Engineer: The target is a DUF503 domain-containing protein from Bacillota, possibly a single domain of it: MFIRAIAIDIHIPGARTLKDKRQVLQSIIVRLRRLNLSVAEVGYQDQWQRAALGVAMVGADLGLLEQLQAQILRLIEESYPVEIAHWEIRDYE

The starting nanobody, numbered sequentially along its chain, is: DVQLVESGGGSVQAGGSLRLSCAASGRTSSIHRVAWFRQAPGKEREFVVAIKWKSGDTTYADSVKGRFTISVDNAKDTVYLQMNSLKPEDTAVYYCAARRISISEGLIRNYWGLGTQVTVSS

The predicted pose of the binder on its target:
């Protein structure tokens, strides 16, 4: 059994208020939760143009977790007016 | 497996214009977005603009909005940055960056060019 946690550092250059940021993030969170992922905002809650999302996933095969991670990052970049600055991974067995 | 080559940098007077190019080669078909970043000496690298490769959707940093325009020529796999109304504060090394995401391979790769110098004198 493999568990992967990802912290995704997201920049939202077009956000002019915390409300603008929140609308974008809530849409991302809802879509990721529909994929049966555990998702929460985990940082930069008081900044207009920055957020950190935490995502946790579990599987029997690390290769499938890598594919799911790629799917998550591509979904965010393709569907939202954001820039992913970096991400950090922690794996547990 | 993606190579990025920037060109078009140089020196210009304040108020002038420059056009940067970023030519991509290699496995360009799975590039999702291209971005420009810049770094002045002693400062952190900062986001300038990004364009989504297929849709053409753009996101600009507030400091360049209205002055800079990004575009893509898919036939040439080349991204352009038109920089107008240049200010001394725009002086930096400009880097082209691409991200390739392959779901089937489980791969995410970031690629950076070597950068091109832009100098704006008052």
């Amino acid at each position: 059994m493999f568990i992967r946690a990802i912290a995704i550092d997201i920049h939202i250059p077009g956000a002019r208020t915390l409300k603008d940021k929140r609308q974008v993030l809530q849409s991302i969170i809802v879509r990721l939760r529909r994929l049966n992922l555990s998702v929460a905002e985990v940082g930069y809650q008081d900044q207009w143009q920055r957020a950190a999302l935490g995502v946790a996933m579990v599987g029997a095969d690390l290769g499938l977790l890598e594919q799911l991670q790629a799917q998550i990052l591509r979904l965010i970049e393709e569907s939202y007016p954001v820039e992913i600055a970096h991400w950090e991974i922690r794996d547990y067995e | 497996d993606v190579q990025l080559v920037e060109s078009g940098g140089g020196s210009v007077q304040a108020g002038g214009s420059l056009r940067l190019s970023c030519a991509a080669s290699g496995r360009t078909s799975s590039i999702h977005r291209v971005a420009w970043f810049r770094q002045a000496p002693g400062k952190e690298r900062e986001f300038v603009v990004a364009i989504k490769w297929k849709s053409g959707d753009t996101t600009y940093a507030d400091s360049v909005k209205g002055r800079f325009t990004i575009s893509v020529d898919n036939a040439k796999d080349t991204v352009y940055l038109q920089m107008n109304s240049l200010k001394p504060e725009d002086t930096a090394v400009y880097y082209c960056a691409a991200r390739r995401i392959s779901i089937s391979e489980g791969l995410i790769r970031n690629y950076w060019g070597l950068g091109t110098q832009v100098t704006v004198s008052s």

How does it sit?

Analyst: Its CDR3 lies along a target helix, with Ile101, Ile103 and Ile108 around the target's Ala70. The nanobody's Arg33 and Arg99 pair with the target's Glu83 and Glu77, respectively, while its Phe47 and Thr59 rest on the target's Pro13. All structures and outcomes here come from prediction, with no binding measured. This design is our first reference, meaning the best so far. Swapped residues are always the nanobody's, and the partners they touch are the target's.

Engineer: In CDR3, Ser102 grazes Ala70 and Ser104 has a backbone hydrogen bond to Gln67. What does Ser102Gly + Ser104Asp do?

Analyst: It is predicted to bind far worse, with no reliable pose. Glycine may loosen the loop, or aspartate may suit this acidic surface poorly.

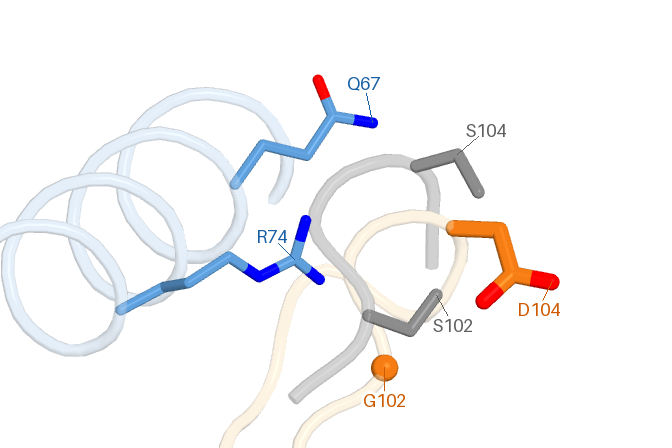
Ser102Gly + Ser104Asp near the target's Gln67 and Arg74, with old side chains gray, new ones orange and target residues blue. These views use one predicted model apiece and draw its polar contacts as dashes; the text follows the consensus of the predictions, so the two can differ.

Engineer: What about Thr59Leu + Ser104Gln? Thr59, in CDR2, touches Pro13, and Ser104 bonds to Gln67.

Analyst: The pair is predicted to improve binding and becomes the reference. Leu59 keeps Pro13 and adds Pro81, Val82 and Glu83, while Gln104 retains the backbone bond. Leucine plausibly covers this largely nonpolar patch better, though neither swap is isolated.

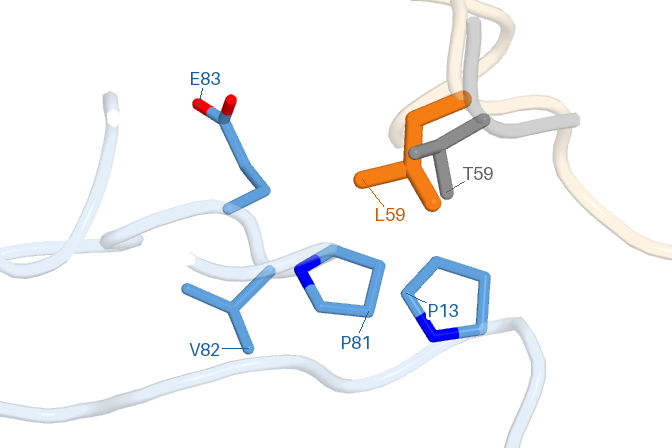
Thr59Leu beside the target's Pro13, Pro81, Val82 and Glu83.

Engineer: His32, in CDR1, now hydrogen-bonds to Glu77 and lies against Glu77 and Glu78. How does His32Trp fare?

Analyst: It is computed to be unfavorable. Tryptophan leans on Arg74 and Glu78 but loses Glu77, so the added bulk probably fails to repay the lost hydrogen bond.

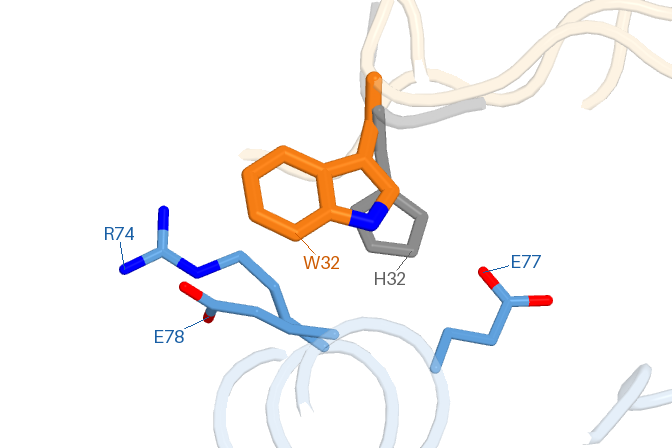
His32Trp with the target's Arg74, Glu77 and Glu78.

Engineer: Consider Lys52Arg + Arg99Met. Lys52, in CDR2, bonds to the backbone of Glu77, Glu78 and Tyr80. Arg99 forms salt bridges with Glu77 and Glu83 and bonds to the Ile84 backbone.

Analyst: This is predicted to diminish binding sharply. Of those backbone bonds, Arg52 keeps only the one to Glu77. Met99 touches Glu77 and Trp87 but offers no charge or side-chain hydrogen bond. Either loss could matter.

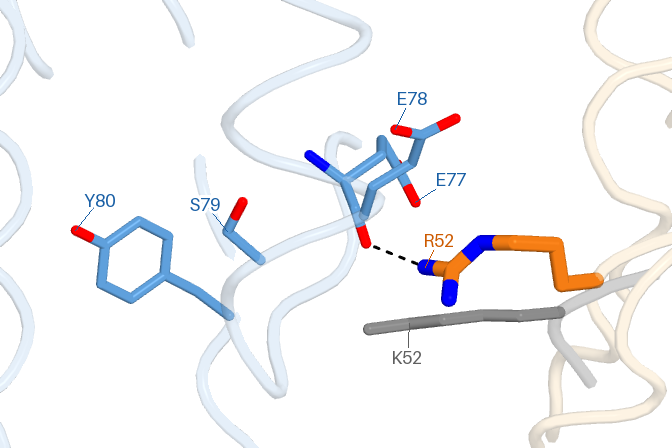
Lys52Arg next to the target's Glu77, Glu78, Ser79 and Tyr80.

Engineer: And Arg99Lys alone, at that site among Glu77, Glu83 and Ile84?

Analyst: That is predicted to boost binding, and it joins the reference. Lysine preserves the salt bridges and backbone bond and adds contact with Trp87. The nanobody's Arg33 also gains a salt bridge to Glu77, so the slimmer cation may leave it more room.

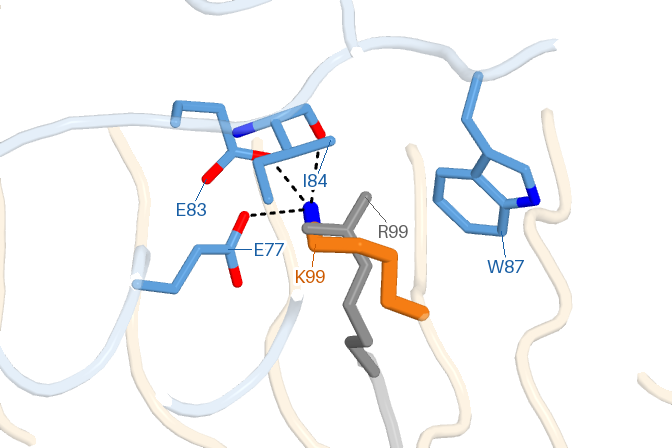
Arg99Lys among the target's Glu77, Glu83, Ile84 and Trp87.

Engineer: Leu59 covers Pro13, Pro81 and Val82. What happens with Leu59Val?

Analyst: Predicted binding is far worse, and no dependable pose emerges. Valine may fall short of the patch, but similarly sized threonine supported a pose earlier, so reach is an incomplete explanation.

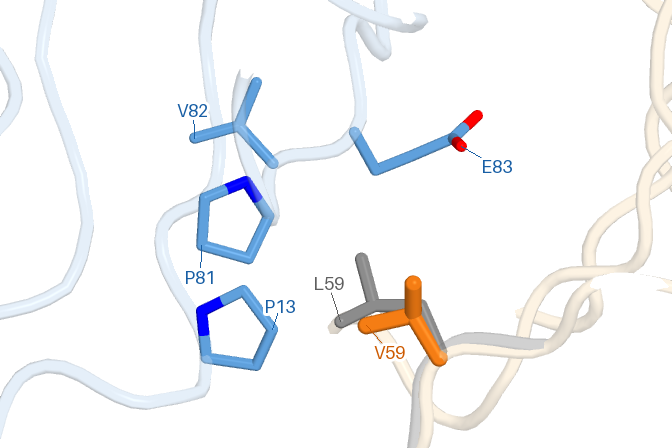
Leu59Val laid onto the reference pose, by the target's Pro13, Pro81, Val82 and Glu83.

Engineer: Arg33, in CDR1, pairs with Glu77 and Glu83 and bonds to the backbone of Glu77 and Val82. What of Arg33Phe?

Analyst: It is computed to be highly unfavorable, leaving the docking uncertain. Phenylalanine has neither charge nor side-chain donors, which likely leaves those oxygens poorly partnered.

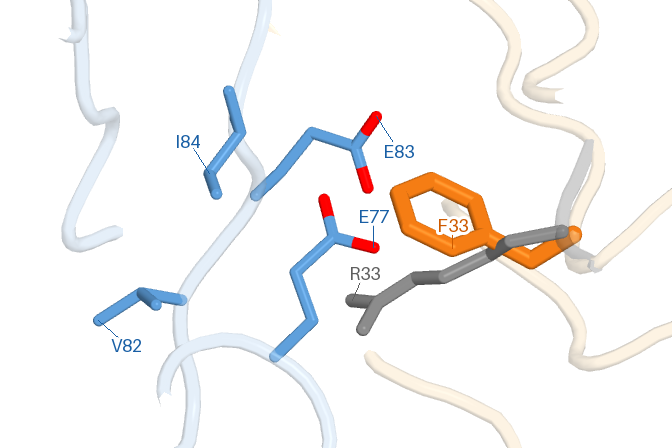
Arg33Phe placed on the reference pose, near the target's Glu77, Val82, Glu83 and Ile84.

Engineer: Take Lys99Asn + Leu107Gly. Lys99 links Glu77, Glu83 and Ile84, while Leu107 in CDR3 only brushes Ala70.

Analyst: Together they are predicted to impair binding severely, with no trustworthy pose. Short, neutral asparagine cannot form salt bridges, and glycine may also slacken the loop.

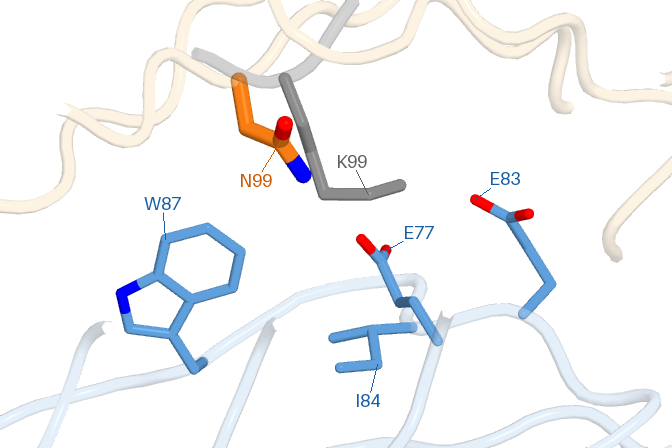
Lys99Asn with the target's Glu77, Glu83, Ile84 and Trp87.

Engineer: Arg109, also in CDR3, makes slight contact with Trp87. Does Arg109His matter?

Analyst: Predicted binding is about unchanged, so the reference stays. Histidine has no lasting target contact, and gains and losses elsewhere appear to cancel. Arginine's charge seems dispensable here.

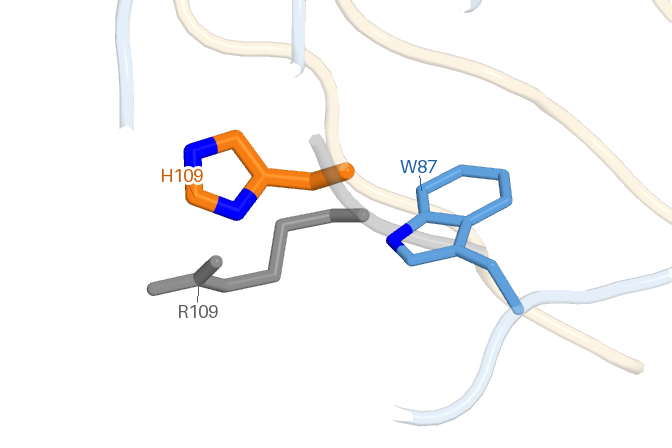
Arg109His near the target's Trp87.

Engineer: What about Arg109Trp, at that same spot by Trp87?

Analyst: This design is predicted to bind much worse and has no convincing pose. The old contact is too slight to explain that. Perhaps the large ring crowds the interface or reshapes CDR3.

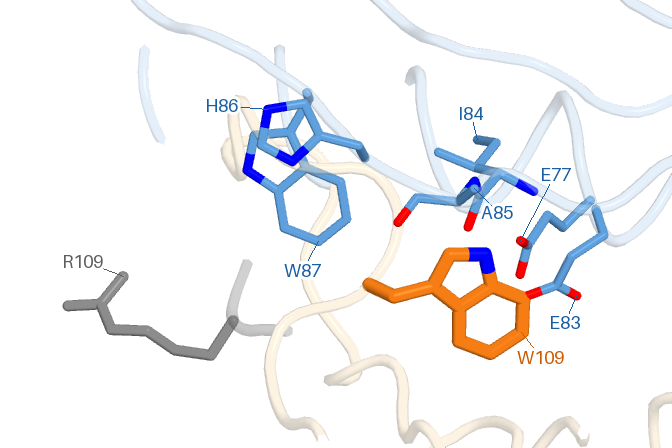
Arg109Trp laid onto the reference pose, alongside the target's Glu77 and Glu83 through Trp87.

Engineer: How does Lys99Gly + Ile108Leu do? Lys99 pairs with the glutamates, and CDR3's Ile108 nestles against Gln69, Ala70, Leu73 and Trp87.

Analyst: The combination is computed to be strongly unfavorable, and its placement is unresolved. Losing the lysine side chain is the likelier cause, though leucine's different branching may contribute.

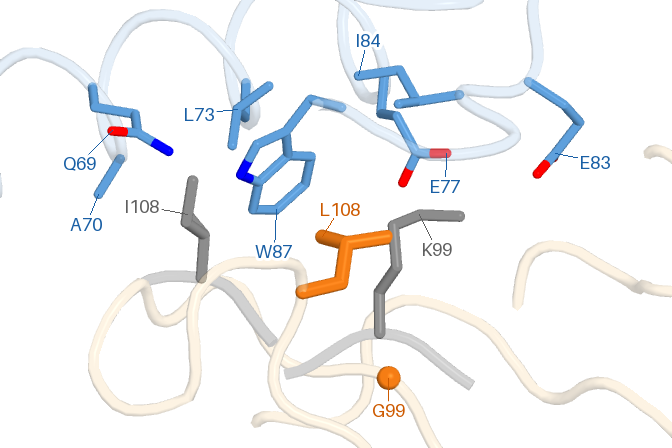
Lys99Gly + Ile108Leu with the target's Ala70, Leu73, Glu77, Glu83 and Trp87.

Engineer: Then Lys99Asn + Gly106Ile? Lys99 holds those salt bridges, and Gly106 in CDR3 skims Glu66, Gln67 and Gln69.

Analyst: It is predicted to diminish binding greatly, with no credible pose. The charge at 99 is gone again, and isoleucine may not fit where glycine passes the helix. The effects cannot be separated.

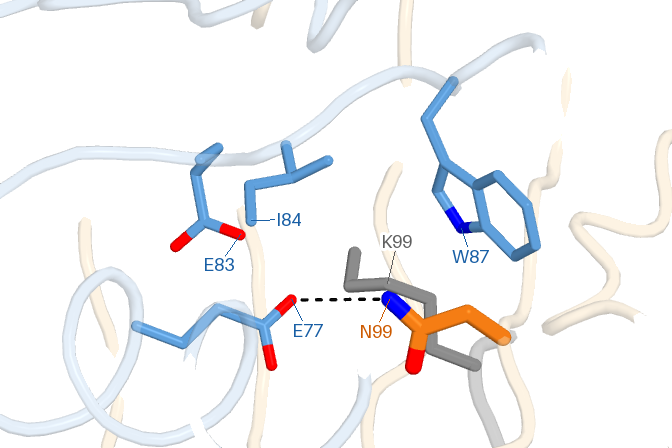
Lys99Asn amid the target's Glu77, Glu83, Ile84 and Trp87.

Engineer: What does Lys99Arg + Ile101Met give? Lys99 reaches Glu77, Glu83, Ile84 and Trp87, and Ile101 sits on Ala70 and Arg74.

Analyst: The design is predicted to bind far worse. Arg99 misses Glu83 and Trp87, Met101 trades Ala70 for Leu73, and the nanobody's Arg33 loses its Glu77 salt bridge. Arginine trailed lysine by less before, so methionine probably adds to the cost.

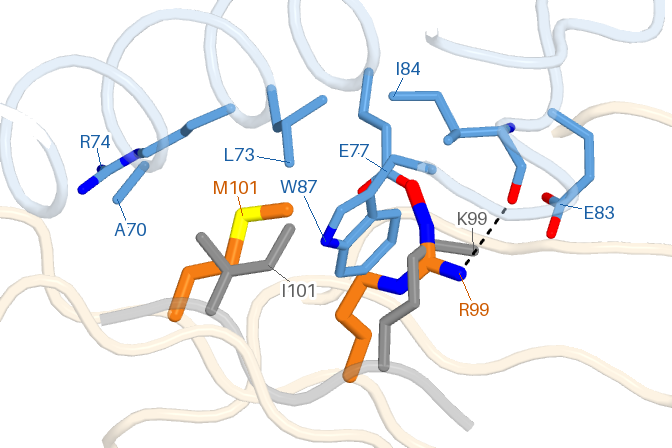
Lys99Arg + Ile101Met with the target's Ala70, Leu73, Arg74, Glu77 and Glu83.

Engineer: Returning to Leu59, on Pro13, Pro81 and Val82, how about Leu59Arg?

Analyst: That swap is predicted to impair binding badly, and the complex has no assured arrangement. A long, charged side chain likely mismatches this nonpolar patch, despite Glu83 nearby.

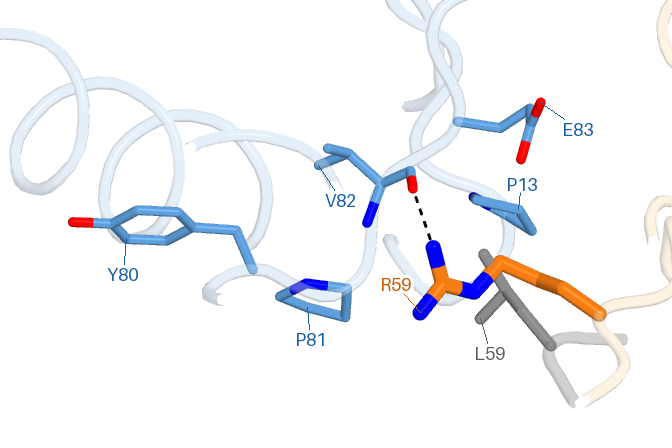
Leu59Arg by the target's Pro13, Tyr80, Pro81, Val82 and Glu83.

Engineer: Ile101 touches Ala70 and Arg74, and Ile108 touches Gln69, Ala70, Leu73 and Trp87. What follows from Ile101Arg + Ile108Pro?

Analyst: They are computed to be very unfavorable. Arg101 gains a salt bridge to Glu78 but sits close to the positive Arg74. Pro108 loses Gln69 and restricts the backbone. Repulsion, loop strain or both may be responsible.

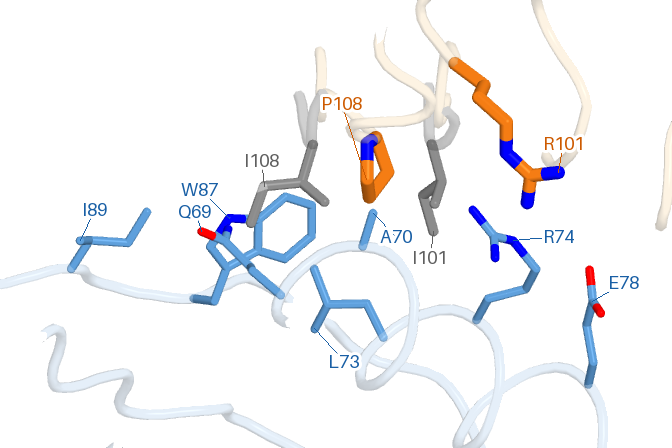
Ile101Arg + Ile108Pro near the target's Gln69, Ala70, Leu73, Arg74, Glu78 and Trp87.

Engineer: And Arg33Lys + Ile103Ser? Arg33 engages Glu77, Val82 and Glu83, while Ile103 rests on Ala70 and Gln71.

Analyst: Binding is predicted to be much worse. Lys33 keeps the salt bridges but drops the Glu77 backbone bond. Ser103 has no stable contact, and the nanobody's Ile101 slips off Ala70, so thinner packing on the helix may share the blame.

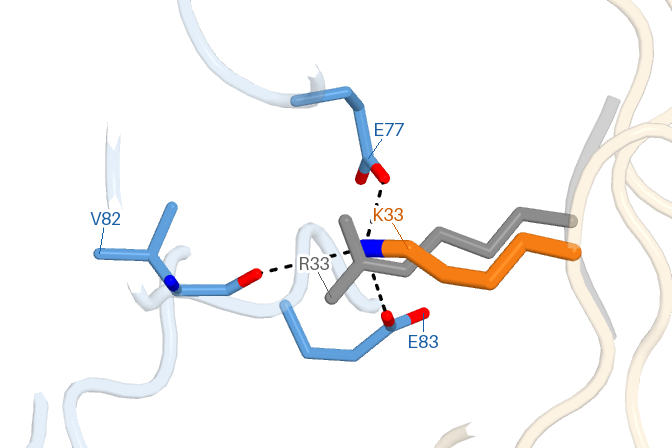
Arg33Lys with the target's Glu77, Val82 and Glu83.

Engineer: What about Leu59Ser + Ile103Ser, where leucine covers Pro13, Pro81 and Val82, and isoleucine covers Ala70 and Gln71?

Analyst: These are predicted to diminish binding steeply, without a reliable pose. Small, polar serines presumably give up nonpolar packing in separate parts of the interface at once.

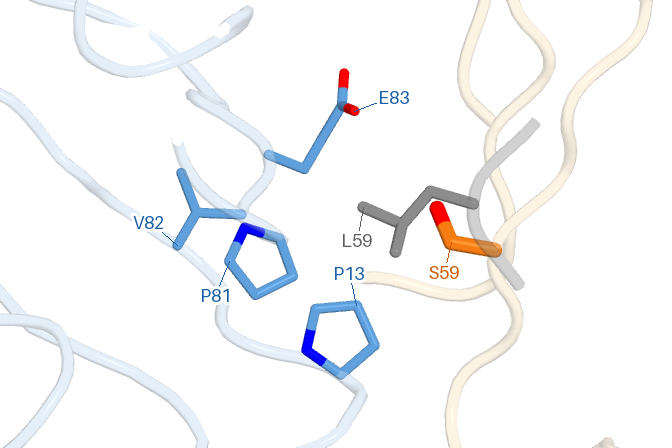
Leu59Ser beside the target's Pro13, Pro81, Val82 and Glu83.

Engineer: How does Ile103Leu + Leu107Phe compare? Ile103 lies on Ala70 and Gln71, and Leu107 grazes Ala70.

Analyst: It is predicted to bind about as well, so the reference holds. Leu103 keeps those partners and adds Arg74, while Phe107 merely brushes Glu66 and Ala70. Both positions stay hydrophobic, which probably explains the tolerance.

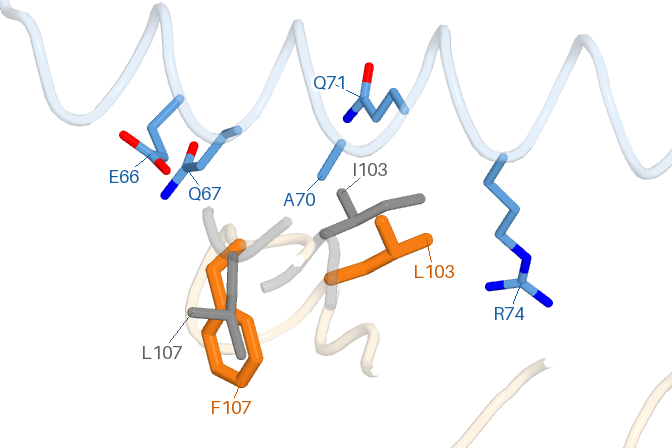
Ile103Leu + Leu107Phe along the target's Glu66, Gln67, Ala70, Gln71 and Arg74.

Engineer: Which design comes out best overall?

Analyst: The one carrying Thr59Leu + Arg99Lys + Ser104Gln, which has a confidently modelled interface and is predicted to bind better than the start: DVQLVESGGGSVQAGGSLRLSCAASGRTSSIHRVAWFRQAPGKEREFVVAIKWKSGDTLYADSVKGRFTISVDNAKDTVYLQMNSLKPEDTAVYYCAAKRISIQEGLIRNYWGLGTQVTVSS

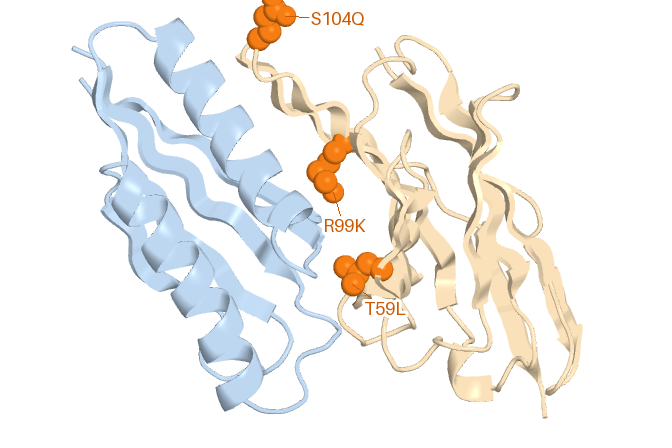
The whole final complex, with the target pale blue, the nanobody pale orange and the changed side chains as orange spheres.

Engineer: So what does this target want from a binder?

Analyst: The predictions favor positive, hydrogen-bonding side chains facing the target's Glu77, Glu83 and nearby backbone: arginine at nanobody position 33 and lysine at 99, with histidine at 32 beside them. They favor leucine at 59 over the target's Pro13, Pro81 and Val82. Along the helix around the target's Ala70, they point to branched hydrophobic residues at 101, 103 and 108, though that evidence comes from combined swaps.

They disfavor removing the charge at 33 or 99, valine or arginine at 59, and tryptophan at 32 or 109. With less certainty, they also argue against serine at 103 and a positive charge at 101, next to the target's Arg74.